# Substitutions in a minibinder against a Corynebacterium DHH family phosphoesterase

Target sequence: MGADIQQINHNLFDAYSLDDMRLIGQVLAALRTEQSTHKSTRSNANIVIACVHHWMIEGHSRDAVESIADYVRGLYGVDLAVVLKEYSPETWTISLRSDSWDVVAVARKCGGGGHVHAAGMTLHGTEQEIIGSIMAAVAAAAETAKL

Starting binder, 78 residues: MKFKFVLASEKAAELYKNSKIKDNKLVKEFKKKDGNYEIIFESEDEPDDELEDVENMIAWDFRDFLEKGEAVIEYIED

Folding the sequences together gives this model.
Amino acid sequence: MGADIQQINHNLFDAYSLDDMRLIGQVLAALRTEQSTHKSTRSNANIVIACVHHWMIEGHSRDAVESIADYVRGLYGVDLAVVLKEYSPETWTISLRSDSWDVVAVARKCGGGGHVHAAGMTLHGTEQEIIGSIMAAVAAAAETAKL
Amino acid sequence: MKFKFVLASEKAAELYKNSKIKDNKLVKEFKKKDGNYEIIFESEDEPDDELEDVENMIAWDFRDFLEKGEAVIEYIED
Repeated sequence: MGADIQQINHNLFDAYSLDDMRLIGQVLAALRTEQSTHKSTRSNANIVIACVHHWMIEGHSRDAVESIADYVRGLYGVDLAVVLKEYSPETWTISLRSDSWDVVAVARKCGGGGHVHAAGMTLHGTEQEIIGSIMAAVAAAAETAKL
Repeated sequence: MKFKFVLASEKAAELYKNSKIKDNKLVKEFKKKDGNYEIIFESEDEPDDELEDVENMIAWDFRDFLEKGEAVIEYIED
């Protein structure tokens, strides 16, 4: 039972490059929150948004970019976790996750689909336009009591 | 959950034919319609981590075609 065996397994299965780790750290450090502003529900919802821009992706593994969603899903006290991935300019693959909300109701208002706690969509536009569309969909879903 | 992947150019179809995505176990249908290839990906599992993984693989590998509209992901009511 030498250290060589443990070292070989570590090198094969557990390595992110330093640059991949820096990408993950950069995105997580820039996490932002949005609040529901819909007065008719009188609820304040905590929505966390992770954004990965297309220029951040160059030179990185798909696995590193996709791991960001796992970290965001682990956040305590979040009603809706949103991960925006801009794989090409102004083309976004978007993940919605919640333990407590019907996120497919939100996704369907944006042309997406999924299941009650995990949904996705593809949207085109600037980051600001994409976030605006998602927040409008959240507000609309809240009016129908589907959140 | 399921989605439809549409390949609307010969270059996009060739990339798909040469990819490991065509061999994914979640492929349920493959057909040609109106000059396009259409593939249905479906998972019955909850949560659909494997379906999300293949969707992200498609979004990554076909990003240039998706930007140009030569490939499309359409979400289907489950």

The site on the phosphoesterase included helical residues such as Arg62 and Glu66, strands bearing Lys85, Tyr87 and Thr93, and a glycine-rich stretch running from Gly111 to Thr122. The binder met it mainly through its second helix, with Tyr75 contributing from its fourth strand.

All structures and effects came from computational prediction, and none was measured. Each candidate was built from and compared with the reference, the best design up to that point.

## P47M+E67G

Predicted binding by P47M+E67G surpassed that of the starting design. Binder Met47 grazed the target's His115, with which proline had made no lasting contact, while Gly67 gave up glutamate's packing against target Ser88 and only brushed Ser88 and Thr91. These light contacts did not explain the gain or show which substitution caused it. The pair became the reference.

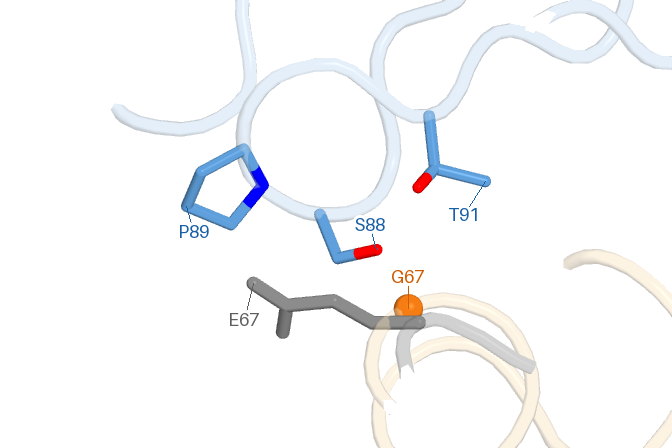
E67G beside target Ser88, Pro89 and Thr91, with the old side chain gray, the new one orange and target residues blue. Here and below, any dashes link polar atoms that lie close in one sampled model; the discussion ignores those that don't recur across predictions.

## E46N

All told, E46N was predicted to bind the target no differently. This binder loop position lost its faint contact with target His115, while binder Asp48 came to rest against that histidine. Glu46 seemed peripheral, and the reference stayed as it was.

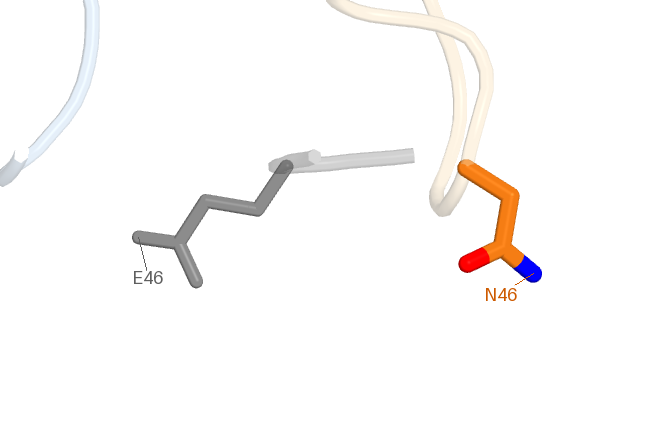
E46N, with the old binder overlaid on the new pose and no target residue near enough to draw.

## E46L+I73H

For E46L+I73H, predicted affinity was far lower than the reference's. Binder Glu46 and Ile73 had only skimmed target His115 and Thr122, respectively, yet the candidate could not be placed reliably. Such marginal contacts offered no explanation, and the pair was dropped.

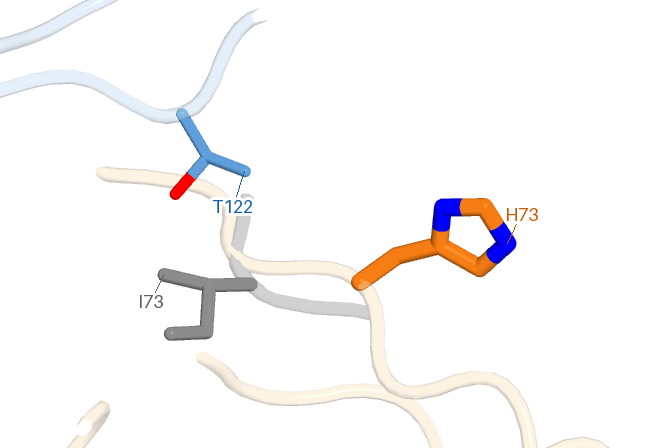
I73H near target Thr122, with the candidate overlaid on the earlier pose.

## G67R+Y75W

Per the model, G67R+Y75W probably impaired recognition of the target. Binder Arg67 lay against target Ser88 and Pro89, and binder Glu77 gained a salt bridge to target Arg108. Trp75 still covered the target's glycines but lost tyrosine's contact with Met121 and hydrogen bond to Thr122. Either substitution could have been responsible, and neither was kept.

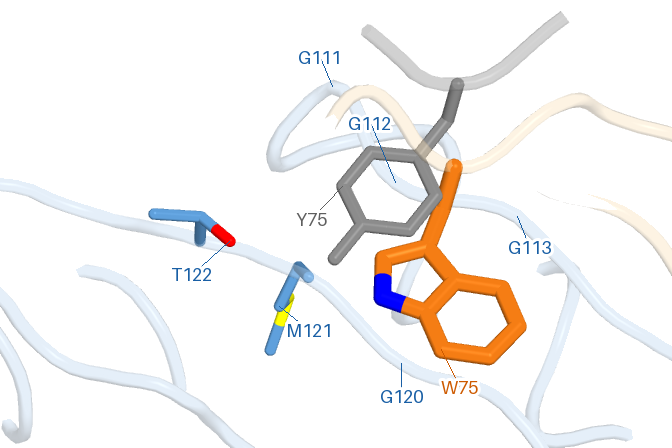
Y75W among target Gly112, Gly113, Gly120, Met121 and Thr122.

## Y75Q

Y75Q was a predicted loss for binding. Binder Tyr75 had spread over target Gly112, Gly113, Gly120 and Met121 and hydrogen-bonded to Thr122, whereas glutamine retained only Gly112. Glycines leave backbone exposed, which probably suited a flat ring better than a flexible amide. Tyrosine stayed.

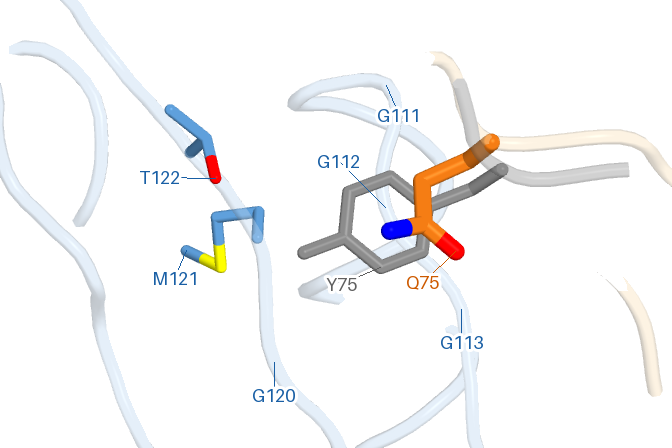
Y75Q beside target Gly112, Gly113, Gly120, Met121 and Thr122.

## D49P+M57D

Applied to this binder, D49P+M57D was predicted to be detrimental. Asp57 turned a glancing contact with target Arg62 into a salt bridge, while position 49 stayed clear of the target. However, binder Met1, Asn56 and Trp60 lost contacts with target Gly114, Glu66 and Val65, respectively. Proline may have disturbed the helix, though its effect was not isolated. The pair was discarded.

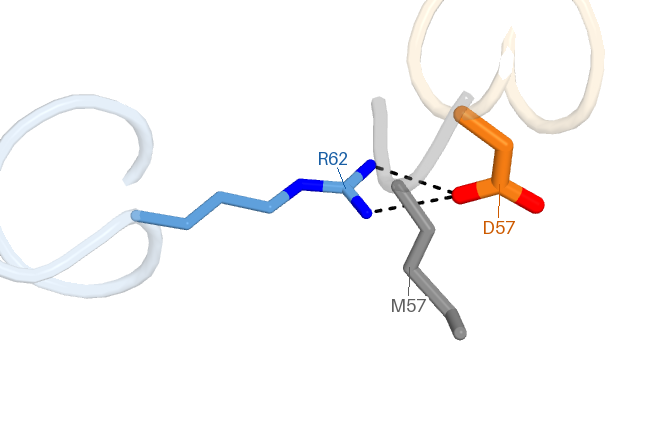
M57D next to target Arg62.

## L66F

Modelled binding by L66F trailed that of the reference. Both side chains only brushed target Thr91 and His124, but binder Tyr75 lost its hold on target Gly120 and Met121. The bulkier ring may have shifted nearby packing without adding any of its own, and leucine remained.

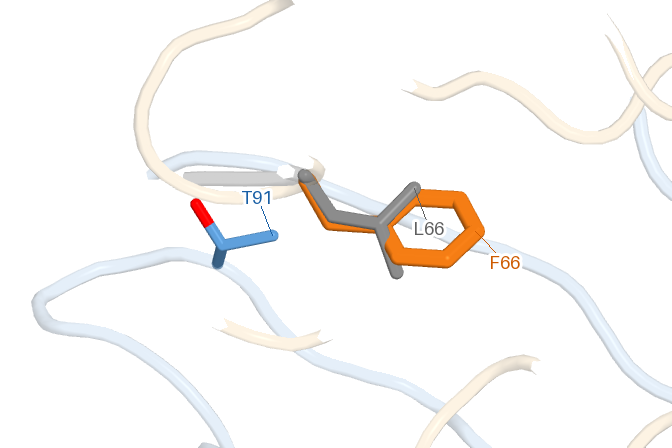
L66F near target Thr91.

## W60Y

Overall, W60Y was expected to bind more weakly. Binder Trp60 had nestled among target Ile57, His60, Ser61, Arg62, Val65 and Tyr87. Tyrosine hydrogen-bonded to the His60 backbone but no longer reached Ile57 or Val65. The polar bond apparently could not replace that hydrophobic contact, so tryptophan stayed.

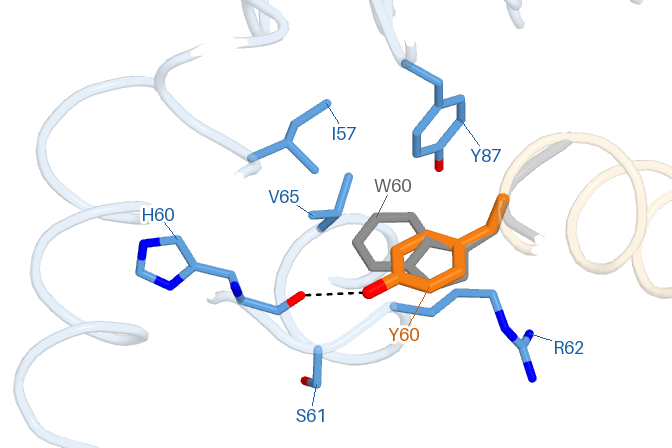
W60Y among target Ile57, His60, Arg62, Val65 and Tyr87.

## W60M+E77M

With W60M+E77M, computed affinity was lower. Binder Met60 reached target Ile57 and Val65 but missed His60 and Ser61, and binder Ala59 lost target Thr93. Met77 leaned on target Arg108, which glutamate had only grazed. The pair was set aside; although its effects were inseparable, neither replacement for Trp60 had covered the whole pocket.

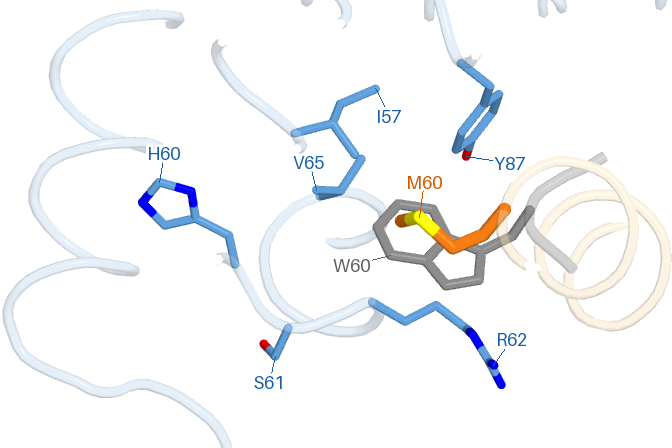
W60M among target Ile57, His60, Ser61, Val65 and Tyr87.

## E52Y+R63N

According to the model, E52Y+R63N probably impaired recognition severely, and no trustworthy pose emerged. Binder Glu52 had formed a salt bridge with target Arg97, while binder Arg63 had lain against target Tyr87 and made a backbone hydrogen bond with Ser88. Either change might have mattered, and both were rejected.

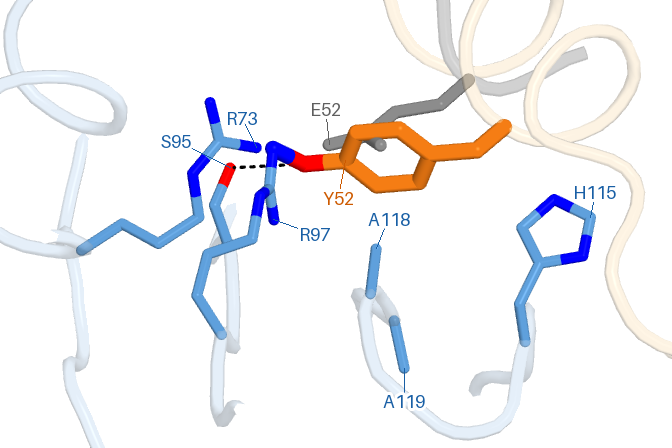
E52Y near target Arg73, Ser95, Arg97 and Ala118.

## G67K

G67K was a large predicted loss for binding. Binder Lys67 pressed against target Ser88, which glycine had merely brushed. That contact alone did not explain the drop, but the designs with glutamate or arginine here had also done worse than their glycine counterparts, albeit with other differences. Long, charged side chains seemed unwelcome, and glycine stayed.

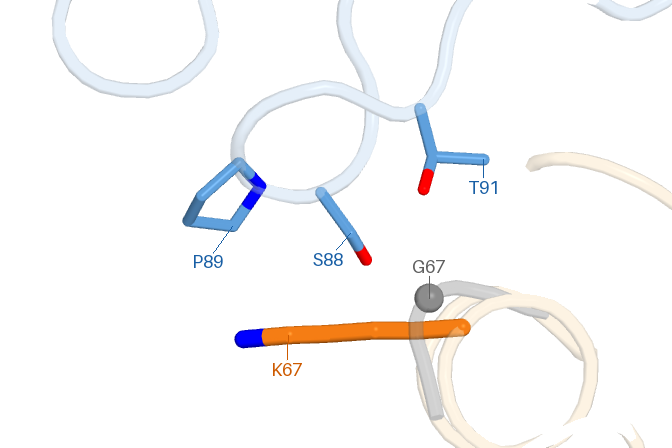
G67K beside target Ser88, Pro89 and Thr91.

## A59D

In this binder, A59D was predicted to be highly detrimental. Ala59 had fitted its methyl group against target Tyr87 and Thr93, and the aspartate candidate had no dependable placement. The spot was probably too tight for a larger, charged group, so alanine was retained.

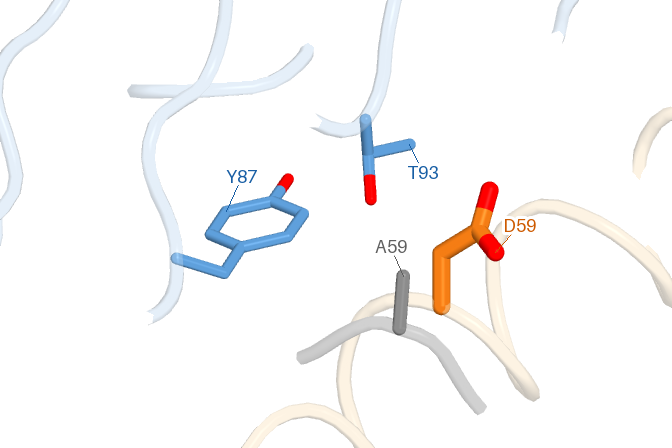
A59D against target Tyr87 and Thr93.

## N56D

Predicted binding by N56D exceeded that of the reference. Binder Asn56 had touched and hydrogen-bonded to target Glu66. Aspartate, similar in shape but negative, formed salt bridges with target Arg62 and Lys85 and both contacted and hydrogen-bonded to Tyr87. These gains apparently outweighed repulsion from Glu66, and N56D joined the reference.

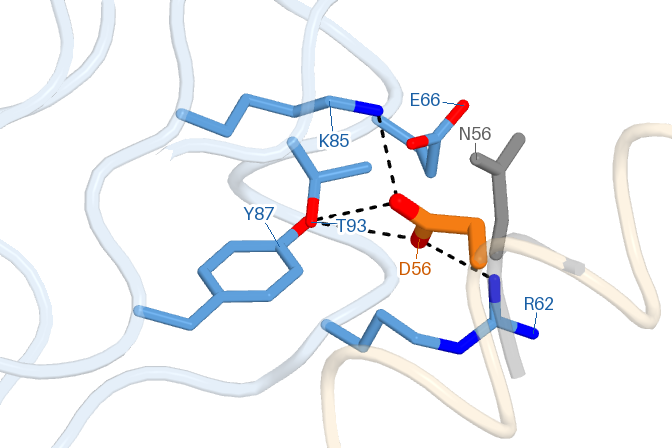
N56D among target Arg62, Glu66, Lys85 and Tyr87.

## Y75S

On balance, Y75S was predicted to bind more weakly. Like glutamine, serine at binder position 75 touched only target Gly112 and lost the hydrogen bond to Thr122. A hydroxyl without the ring's reach and surface seemed insufficient, and tyrosine again stayed.

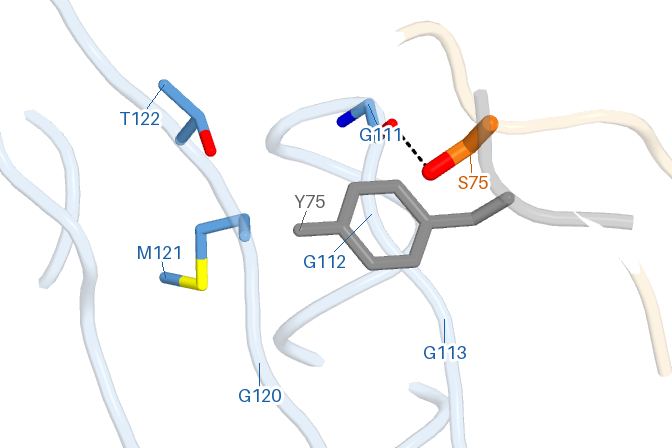
Y75S beside target Gly112, Gly113, Gly120 and Thr122.

## E52L

For E52L, predicted affinity was higher. Binder Glu52 had made salt bridges with target Arg73 and Arg97 and a hydrogen bond to Ser95. Leucine instead settled against target Gly114, Ala118 and Ala119, while binder Met47 gained contact with target Val116 and binder Asp49 hydrogen-bonded to target His115. Snug nonpolar packing was plausibly worth more than charge pairs, which compete with water. E52L was carried forward.

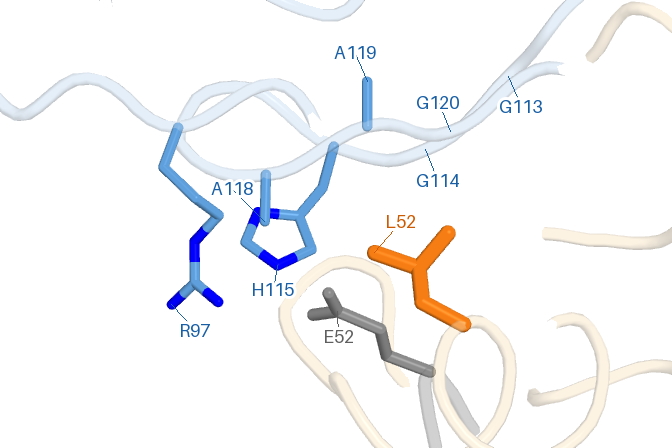
E52L near target Arg97, Gly114, Ala118 and Ala119.

## A59V

Per the model, A59V probably did great harm to recognition. The candidate lacked a credible pose, whereas binder Ala59 had sat against target Tyr87 and Thr93. Since nonpolar valine fared as poorly as aspartate, size looked like the shared problem, although valine's weak helix preference may have contributed. Alanine remained.

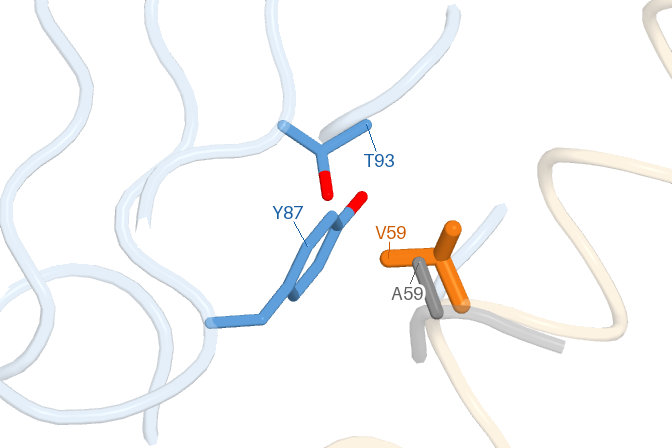
A59V against target Tyr87 and Thr93.

## R63L+E77D

R63L+E77D was a major predicted loss, leaving the complex's arrangement uncertain. It replaced binder Arg63, which had engaged target Tyr87 and Ser88, and shortened binder Glu77, by then salt-bridged to target Arg108. Both candidates lacking Arg63 had fared very badly, suggesting that it mattered, but neither isolated it. The pair was dropped.

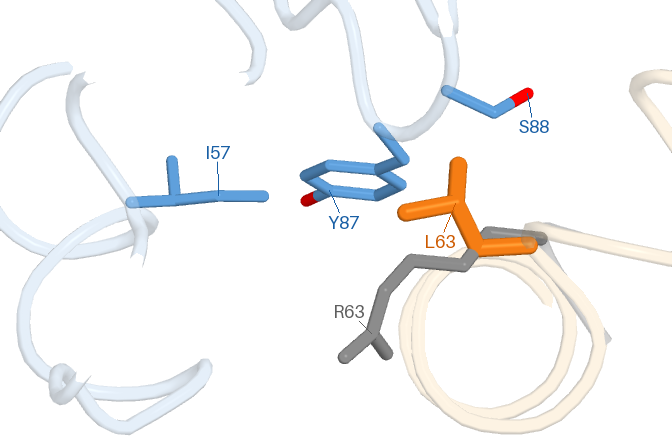
R63L near target Ile57, Tyr87 and Ser88, with the candidate overlaid on the earlier pose.

## E77Q

Here, E77Q was predicted to be neutral for binding. Binder Gln77 traded the salt bridge with target Arg108 for hydrogen bonds to that arginine and the Gly112 backbone. The charge thus seemed dispensable, but the reference kept glutamate.

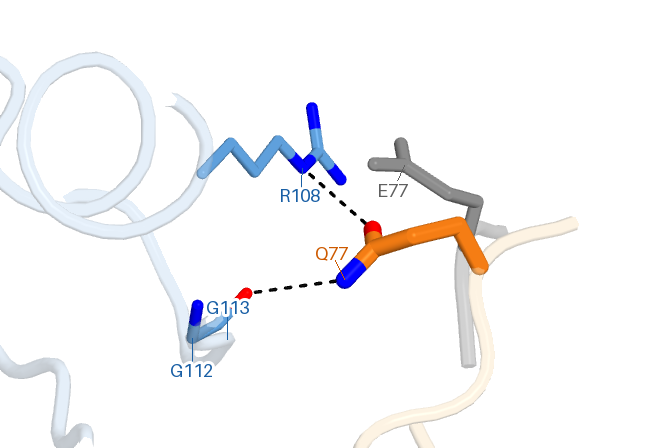
E77Q beside target Arg108, Gly112 and Gly113.

## M1Y+E55H

Modelled binding by M1Y+E55H surpassed that of the reference. Binder Tyr1 kept methionine's contact with target Gly114 and added His115. Binder His55 lay against target Met121 and hydrogen-bonded to Thr122, where glutamate had only skimmed Thr93 and Thr122. Both rings plausibly improved the fit, though the credit could not be divided. Both were kept.

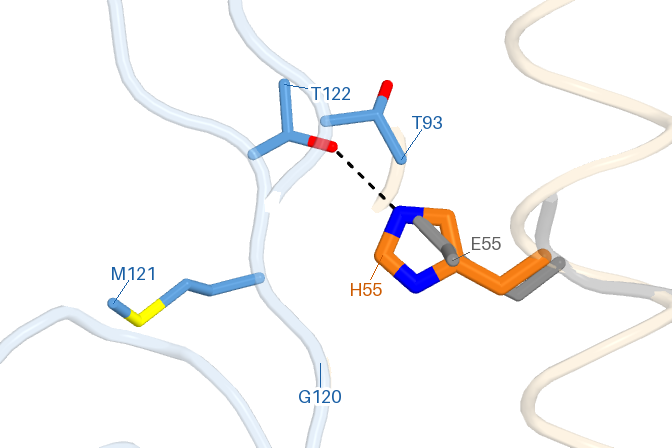
E55H among target Thr93, Gly120, Met121 and Thr122.

## The resulting design

The best design was M1Y+P47M+E52L+E55H+N56D+E67G. It had a confidently modelled interface and was predicted to bind far better than the starting binder.

Final sequence: YKFKFVLASEKAAELYKNSKIKDNKLVKEFKKKDGNYEIIFESEDEMDDELLDVHDMIAWDFRDFLGKGEAVIEYIED

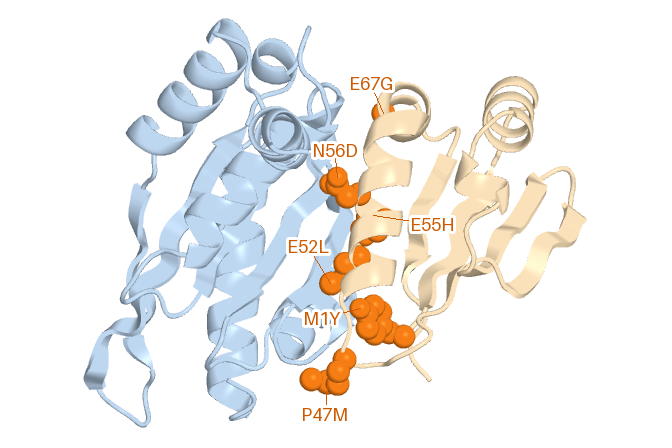
The whole final complex, with the target pale blue, the binder pale orange and side chains differing from the start as orange spheres.

## What the target wanted from a binder

The predictions favored a second helix with tryptophan at 60 filling the pocket around target Ile57 and Val65, and a small alanine at 59 against target Tyr87 and Thr93. They favored aspartate at 56, facing target Arg62 and Lys85, and leucine at 52, over target Ala118 and Ala119. Tyrosine was preferred at 75 along the target's glycines, and Arg63 seemed worth keeping. Tyr1, Met47, His55 and Gly67 belonged to favorable pairs, without individual proof, while positions 46 and 77 tolerated amides.

The predictions argued against enlarging positions 59 or 66, shrinking 60 or 75, and placing a long, charged side chain at 67. A new salt bridge or hydrogen bond did not ensure a predicted gain when established packing was lost with it.